The target is a HEAT repeat domain-containing protein from Gammaproteobacteria, possibly just one domain of it.

Target sequence: MPCGAVRALGDTDLGSAVDPVYTAYRDNDNELVRRSVVRVLRRLEEFPGAQDAMLEILEDRLNQADTQ

The binder is an antibody Fv, numbered sequentially along each chain.

Starting design: VH: QVQLQQSGPGLVKPSGTLSLTCAVSGASSSSLLFISWVRQSPGRGLEWIGGIALSGRTKYSPSLKSRVTMSVDQPKNQFSLHLTSVTAADTAVYYCARELFGLDYWGQGTLVTVSS VL: DIQLTQSPSSLSVSVGDRVTITCRASQAISLFLAWYQQKPGKAPKLLLYAASSLESGVPSRFSGSGSGTDFTLTISSLQPEDFATYYCQHSITGYFFGGGTKVEIK

Predicted structure:
């Protein structure tokens, strides 16, 4: 999913955008896409699914730092 | 809104333990709780000490890892920092802050002076 | 360990000036870099996250860019309330901060 599509999902301000946006993070190693996902999830912070997704991303980053 | 209230003694003797608490309020079911501790000595920059998730999972700065522990009292949303064997070099303003891909909410800061 | 070097360490500038502050990493890093503003006696305030994403409530005159080893914070037209110290932060290997850049009145 390109950065533009991730941004468009975030612009809906709907909780239903969380799952497709988080899937884009998991399925893509492109850091520009991943940055767009984080931006959208922070905007959708009030939705519980977004908080769970952001915690999983934080833990993934911490685990990667630990292996170095 | 999320608010971080710090507490703990501002004076610690050399070789003693620095102990601080950060109470998080307004963080009901809609808030992510990962708390970092950061310190700043007078006239110096910011130094990340470590962080702890509500689950209790921790990550510590490599330079402080041997002297630092963090804990959480989950029912109270209270996060604690302990730094052992302190010296004058540990005199600083200590902050807790919420991590959400950036430290977006900060406690008020606690000046801790290490002095006999 | 990854070190972040900010430059300049201080700036003397006038209201209306374009200000550019750099943060250089000792090796290539991800885009998860944050910028903070701090005024005396107060906690730092988040300005930008993920290198270029503006925090809510932060004026649009603040912008961020960069990748790899070189990141910048730009203030397009400095305002009186922008005199402060600015810090970068990267979270790959222990959430290291840059040394700070003091922006003061000329």
């Amino acid at each position: 999913m390109p950065c533009g599509a991730v941004r468009a999902l975030g612009d809906t301000d709907l909780g239903s955008a969380v799952d497709p946006v988080y899937t884009a993070y998991r399925d893509n190693d492109n850091e520009l896409v991943r940055r767009s996902v984080v931006r959208v999830l922070r905007r959708l912070e009030e939705f519980p699914g977004a908080q769970d997704a952001m915690l999983e991303i934080l833990e993934d980053r911490l685990n990667q730092a630990d292996t170095q | 809104q999320v608010q971080l209230q710090q507490s703990g003694p501002g004076l610690v003797k050399p070789s003693g333990t620095l102990s601080l608490t950060c109470a998080v309020s307004g963080a009901s079911s809609s808030s992510l709780l990962f708390i970092s501790w950061v310190r700043q000595s007078p006239g110096r920059g910011l130094e990340w000490i470590g962080g702890i998730a509500l689950s209790g999972r921790t990550k510590y700065s490599p330079s402080l890892k041997s002297r630092v522990t963090m804990s959480v009292d989950q029912p109270k949303n209270q996060f604690s920092l302990h730094l052992t064997s302190v010296t004058a070099a540990d005199t600083a303003v200590y902050y807790c802050a919420r991590e959400l891909f950036g430290l977006d909410y900060w406690g008020q800061g606690t000046l801790v002076t290490v002095s006999s | 360990d990854i070190q972040l070097t900010q430059s300049p360490s201080s700036l003397s500038v006038s209201v209306g000036d374009r200000v550019t502050i750099t943060c250089r990493a000792s090796q290539a890093i991800s885009l998860f870099l944050a910028w903070y503003q701090q005024k005396p006696g107060k906690a730092p305030k988040l300005l930008l996250y993920a290198a270029s994403s503006l925090e809510s409530g932060v004026p649009s005159r603040f912008s961020g860019s960069g990748s790899g080893t070189d990141f910048t914070l730009t203030i397009s037209s400095l305002q009186p309330e922008d005199f402060a110290t600015y810090y970068c932060q990267h979270s790959i290997t222990g959430y290291f901060f840059g040394g700070g850049t003091k922006v003061e009145i000329k």

The site is mostly helical. It includes the arginines R35, R39, R42 and R61, the hydrophobic V38, M54, L55, I57, L58 and L62, and the acids E45 and D66. All structures and outcomes here are computed, and none is measured. Each trial is compared with the working design, the best so far.

## Trial 1

What happens with heavy-chain K59W + E99R + F101E?

Prediction: The variant ranks worse, and no reliable pose emerges. In the working design, K59 forms a salt bridge with target D66, E99 grazes L58, and F101 in CDR-H3 lies against V38, M54, I57 and L58. Putting a charge on that hydrophobic patch is plausibly costly, though the lost lysine or reversed charge at 99 could also matter.

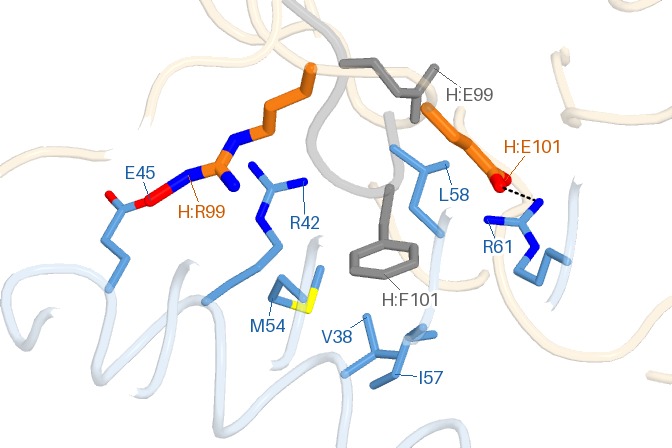
Heavy-chain F101E and E99R near target V38, M54, I57, L58 and R61, with old side chains gray, new ones orange and target residues blue. Throughout, dashed lines are the polar contacts of just the one model drawn; the text goes by what most predictions agree on, which may be fewer bonds.

## Trial 2

How does heavy-chain R57S, in CDR-H2, fare?

Prediction: The ranking is about the same, and the working design stays. The arginine touches target L62, hydrogen-bonds to N63 and pairs with D66, while serine makes no lasting contact. Heavy-chain S31 gains a hydrogen bond to Q51, and light-chain Y49 leaves R39. The arginine's contacts appear dispensable, perhaps because heavy-chain K59 also pairs with D66.

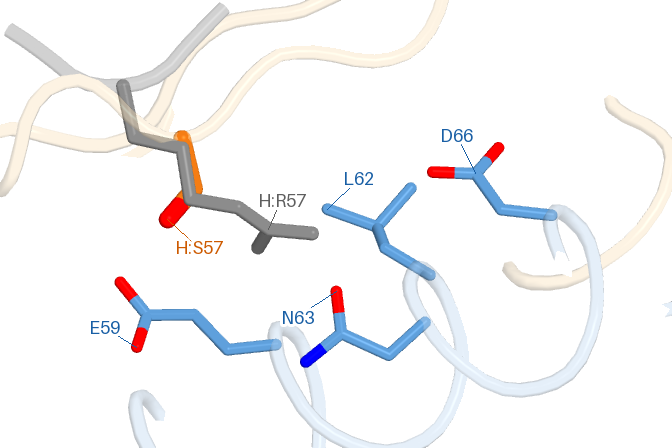
Heavy-chain R57S with target E59, L62, N63 and D66.

## Trial 3

What follows from heavy-chain S29I + F101G with light-chain F32P?

Prediction: Predicted affinity decreases, and the complex cannot be placed with confidence. Heavy-chain S29 has no stable contact to lose, but F101 covers the hydrophobic patch and light-chain F32 rests on target V38 and R61. Removing both rings probably strips away useful packing, and glycine and proline may also disturb their loops.

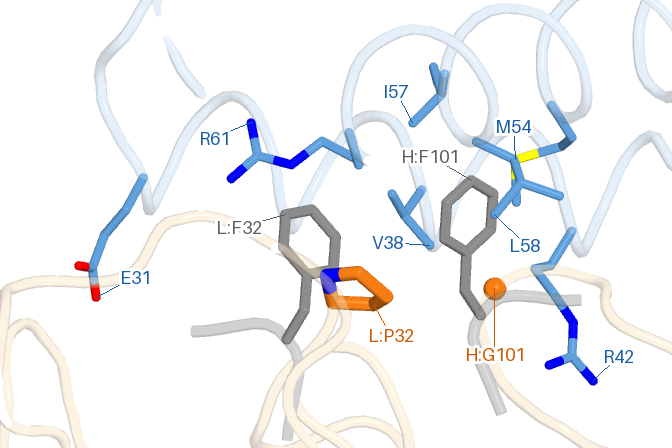
Heavy-chain F101G and light-chain F32P with target V38, M54, I57, L58 and R61.

## Trial 4

Where does light-chain T93S, in CDR-L3, leave the design?

Prediction: It comes out ahead in the prediction and becomes the working design. Threonine only brushes target A65, serine has no steady partner, and heavy-chain R57 and K59 stop packing on L62. These contacts do not explain the gain.

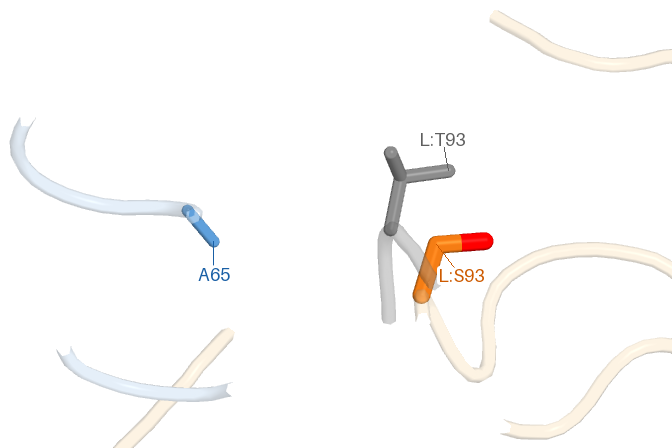
Light-chain T93S beside target A65.

## Trial 5

What do heavy-chain R57Y and light-chain Y49E + A50W do together?

Prediction: Predicted affinity is lower, so the variant is set aside. Heavy-chain Y57 reaches target E59, where arginine had little contact. Light-chain W50 spreads over R34, R35 and V38, where alanine only skimmed R35. At framework position 49, glutamate trades tyrosine's packing on V38 and R42 for a salt bridge with R42. The pose shifts and light-chain L31 loses R35. Crowding by tryptophan or loss of the ring at 49 may outweigh the new contacts.

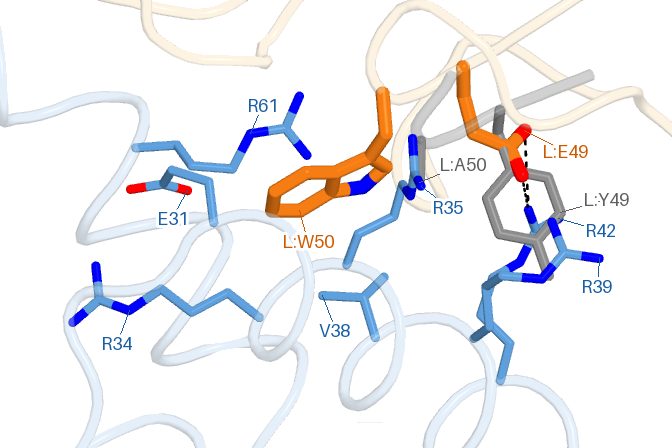
Light-chain A50W and Y49E with target R34, R35, V38, R39 and R42.

## Trial 6

How does heavy-chain L32I with light-chain Y49F compare?

Prediction: The pair ranks better and is carried forward. Heavy-chain I32 in CDR-H1 keeps leucine's contacts with target Q51 and M54 and adds L55. Light-chain F49 keeps V38 and R42 and adds R39, while light-chain S30 gains a hydrogen bond to E31. Both replacements may fit the nonpolar surface more closely, including the arginines' hydrocarbon stems, but their shares cannot be separated.

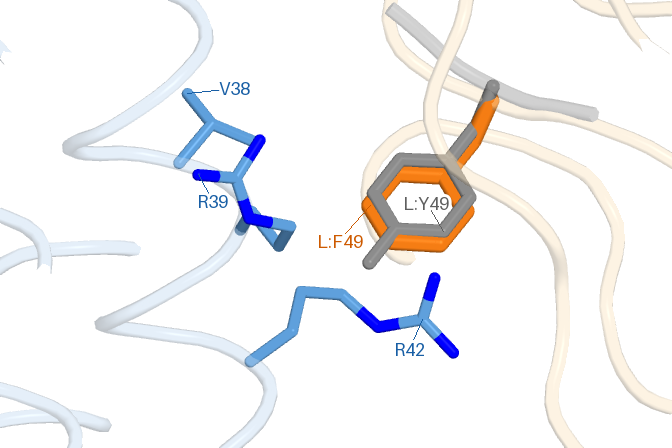
Light-chain Y49F with target V38, R39 and R42.

## Trial 7

What is the effect of light-chain S52R + S91G?

Prediction: Predicted affinity decreases sharply, and the pair is dropped. S52 in CDR-L2 hardly touches target R35, whereas arginine presses against it, bringing positive charges together. G91 in CDR-L3 loses serine's hydrogen bonds to R61. The pose moves, and the bonds from heavy-chain R57 to D66 and light-chain S30 to E31 disappear. Repulsion and lost anchoring are both plausible causes.

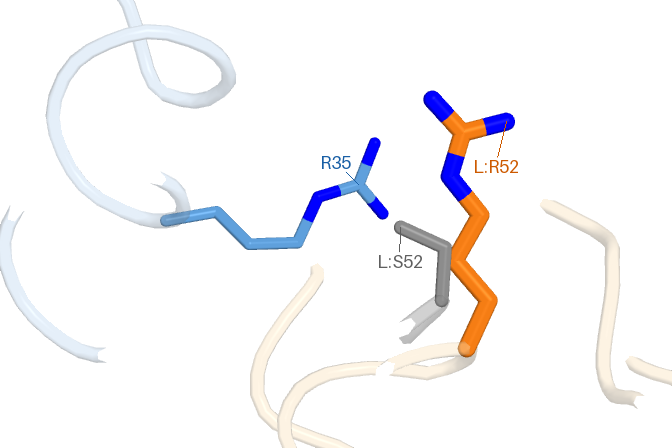
Light-chain S52R beside target R35.

## Trial 8

What about heavy-chain L100N + F101L with light-chain L31F?

Prediction: Predicted affinity increases, making this the working design. Heavy-chain N100 keeps leucine's backbone hydrogen bond to target R42 and its packing on R42 and M54, and adds a hydrogen bond to E45. L101 holds V38, R42 and M54 but gives up I57 and L58. Light-chain F31 in CDR-L1 exchanges Y25 for E31 while keeping R34, R35 and V38.

The pose shifts: light-chain S67 bonds to E31 and S93 to the backbone of R61, while heavy-chain R57 releases N63 and D66. A polar partner for E45 may help, though no replacement is tested alone.

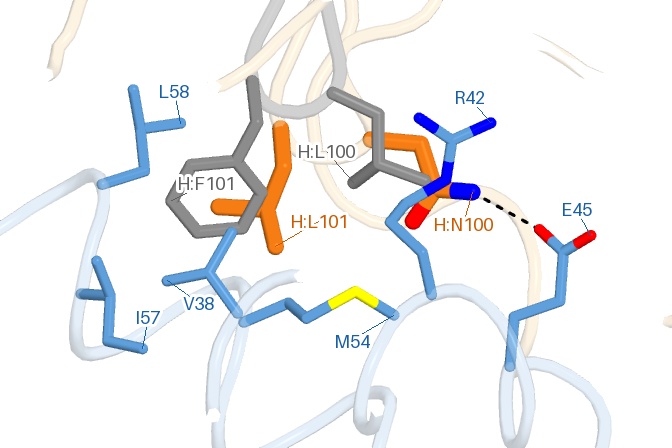
Heavy-chain F101L and L100N with target V38, R42, E45, M54, I57 and L58.

## Trial 9

What comes of heavy-chain L33I + L101V?

Prediction: The ranking is essentially unchanged, and both leucines stay. Position 33 in CDR-H1 moves from target Q51 to M54 and L55. The shorter V101 keeps R42 but loses V38 and M54, and heavy-chain E99 gains a salt bridge with R61. Gains and losses may cancel.

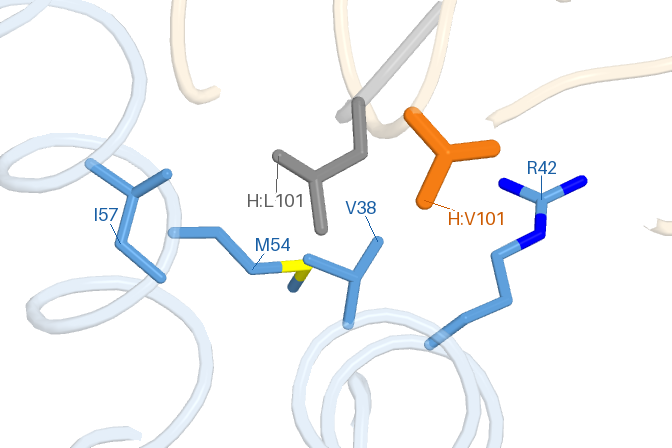
Heavy-chain L101V with target V38, R42, M54 and I57.

## Trial 10

Does shortening an acid, with heavy-chain E99D, matter?

Prediction: Predicted affinity holds level, so the working design is unchanged. Both acids lie against target L58. Heavy-chain L101 gains I57 and L58 but loses R42, and light-chain I92 and Y95 lose Q64 and L58 respectively. Either length seems acceptable at this CDR-H3 position.

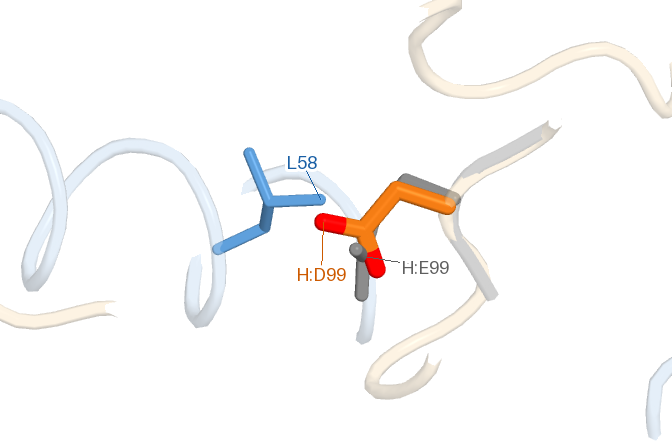
Heavy-chain E99D beside target L58.

## Trial 11

How do heavy-chain R98T + D104Y and light-chain F49A fare?

Prediction: The variant comes out far behind in the prediction and is discarded. Heavy-chain R98 and D104 form salt bridges with target E45 and R42 respectively, and light-chain F49 packs against V38 and R42. None of the new residues keeps a stable contact. Even though D104's unfavorable closeness to E45 is gone, losing so much around R42 probably costs more.

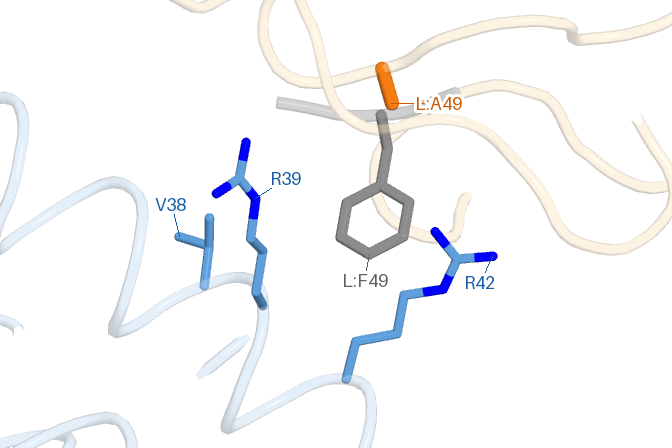
Light-chain F49A with target V38, R39 and R42.

## Trial 12

What happens with light-chain F32Y + F49K + S52R?

Prediction: It ranks far worse, with no dependable pose, and is not kept. In the working design, F32 touches target I57 and R61, F49 covers V38 and R42, and S52 sits close to R35. Two added positive charges would face an arginine-rich helix, so repulsion is a reasonable inference. The effect of the tyrosine's hydroxyl is unknown.

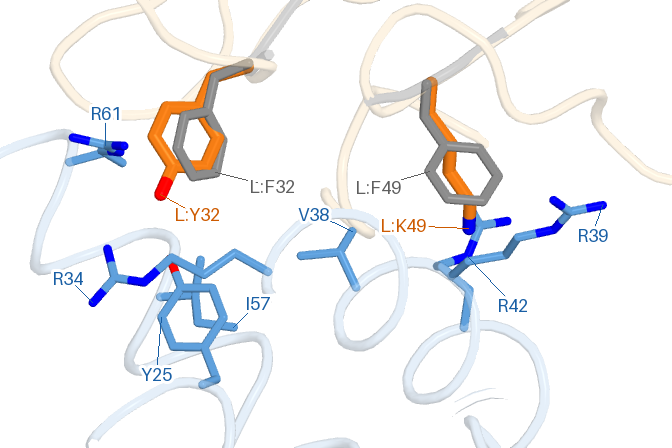
Light-chain F32Y and F49K, laid onto the working design's pose, with target V38, R39, R42, I57 and R61.

## Trial 13

Where do heavy-chain E99D + N100K and light-chain I92Y lead?

Prediction: Predicted affinity is higher, and this becomes the working design. Heavy-chain K100 preserves the backbone bond to target R42 and the packing on R42 and M54. It also replaces the hydrogen bond to E45 with a salt bridge, while heavy-chain R98 loses its own bridge to that acid. Lysine's long stem and charged tip seem suited to this boundary between nonpolar and acidic surface.

Light-chain Y92 leaves isoleucine's partner Q64 to pack on R61 and bond to it through the backbone, as light-chain S93 lets go. Heavy-chain D99 stays on L58, and W48 and K59 gain L62. Since E99D alone made little difference, the other two replacements are the likelier contributors.

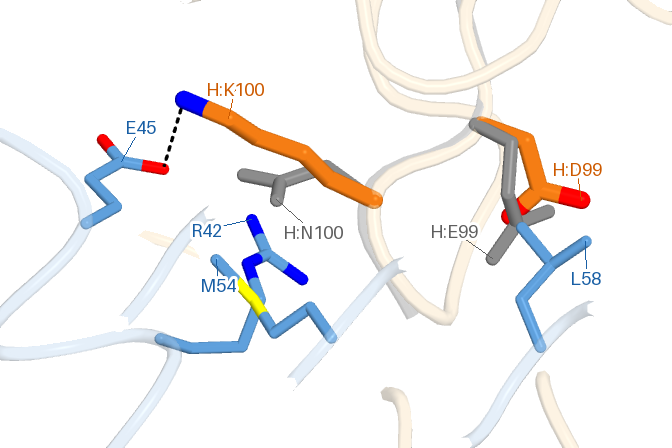
Heavy-chain N100K and E99D with target R42, E45, M54 and L58.

## Trial 14

How does heavy-chain K59R with light-chain S53A + S91G compare?

Prediction: The combination ranks worse and is left behind. Heavy-chain R59 still packs on target L62 but swaps the D66 salt bridge for a hydrogen bond to L62's backbone. Light-chain A53 has less contact with R39 than serine does. G91 gains a backbone bond to R61, which S91 only grazes here, but Y92 loses its own. The missing salt bridge or a more flexible CDR-L3 could be responsible.

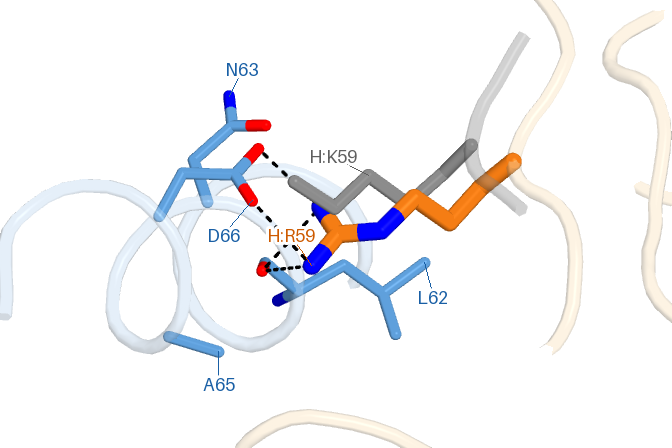
Heavy-chain K59R with target L62, N63, A65 and D66.

## Trial 15

What results from light-chain F31L + Y95M?

Prediction: Predicted affinity is much lower, and the working design stands. L31 keeps target R34, R35 and V38 but trades E31 for Y25. M95 in CDR-L3 loses tyrosine's packing on L62, and light-chain Y92 loses its backbone bond to R61. Leucine served at 31 in earlier working designs, which casts some suspicion on Y95M, though neither replacement is isolated.

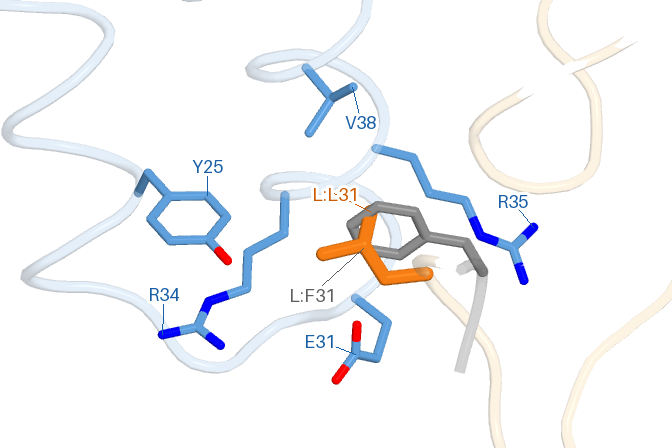
Light-chain F31L with target Y25, E31, R34, R35 and V38.

## Trial 16

What does heavy-chain D99V do next to the hydrophobic target L58?

Prediction: Predicted affinity decreases steeply, so aspartate stays. Valine touches L58 as aspartate does, but neighboring heavy-chain L101 loses I57 and L58, while light-chain S93 and Y95 gain A65 and L58 respectively. Because glutamate and aspartate both work here, the acid may support the loop's shape or complement the nearby R61.

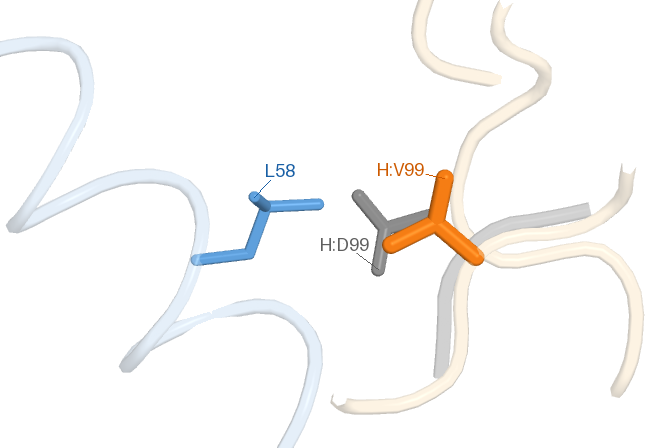
Heavy-chain D99V beside target L58.

## The final design

The best design comes from trial 13. It ranks far better than the start, and its predicted interface is confident. It carries heavy-chain L32I + E99D + L100K + F101L and light-chain L31F + Y49F + I92Y + T93S.

Final design: VH: QVQLQQSGPGLVKPSGTLSLTCAVSGASSSSILFISWVRQSPGRGLEWIGGIALSGRTKYSPSLKSRVTMSVDQPKNQFSLHLTSVTAADTAVYYCARDKLGLDYWGQGTLVTVSS VL: DIQLTQSPSSLSVSVGDRVTITCRASQAISFFLAWYQQKPGKAPKLLLFAASSLESGVPSRFSGSGSGTDFTLTISSLQPEDFATYYCQHSYSGYFFGGGTKVEIK

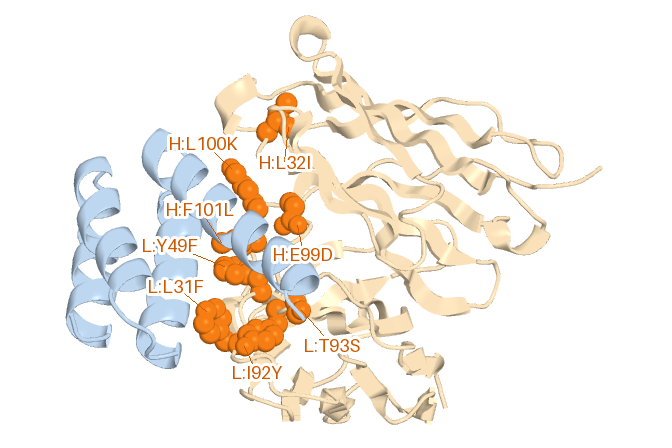
The whole final complex, with the target pale blue, the binder pale orange and side chains that differ from the start as orange spheres.

## What this target wants

The predictions favor a hydrophobic side chain at heavy-chain 101, against target V38, M54, I57 and L58, with an acid at 99 and a lysine at 100 reaching E45. Heavy-chain D104 and light-chain E55 pair with R42, and heavy-chain K59 with D66. Aromatic rings fill out the interface: light-chain 31 and 49 along the helix bearing R35 and R42, light-chain 32 and 92 on R61, and light-chain 95 and heavy-chain 34 on L62. Heavy-chain 57 appears less demanding.

The clearest thing to avoid is valine in place of the acid at heavy-chain 99. On evidence from combined replacements, the predictions also disfavor positive charge at light-chain 49 or 52, loss of the rings at light-chain 49 or 95, glycine at light-chain 91, and glutamate or glycine at heavy-chain 101.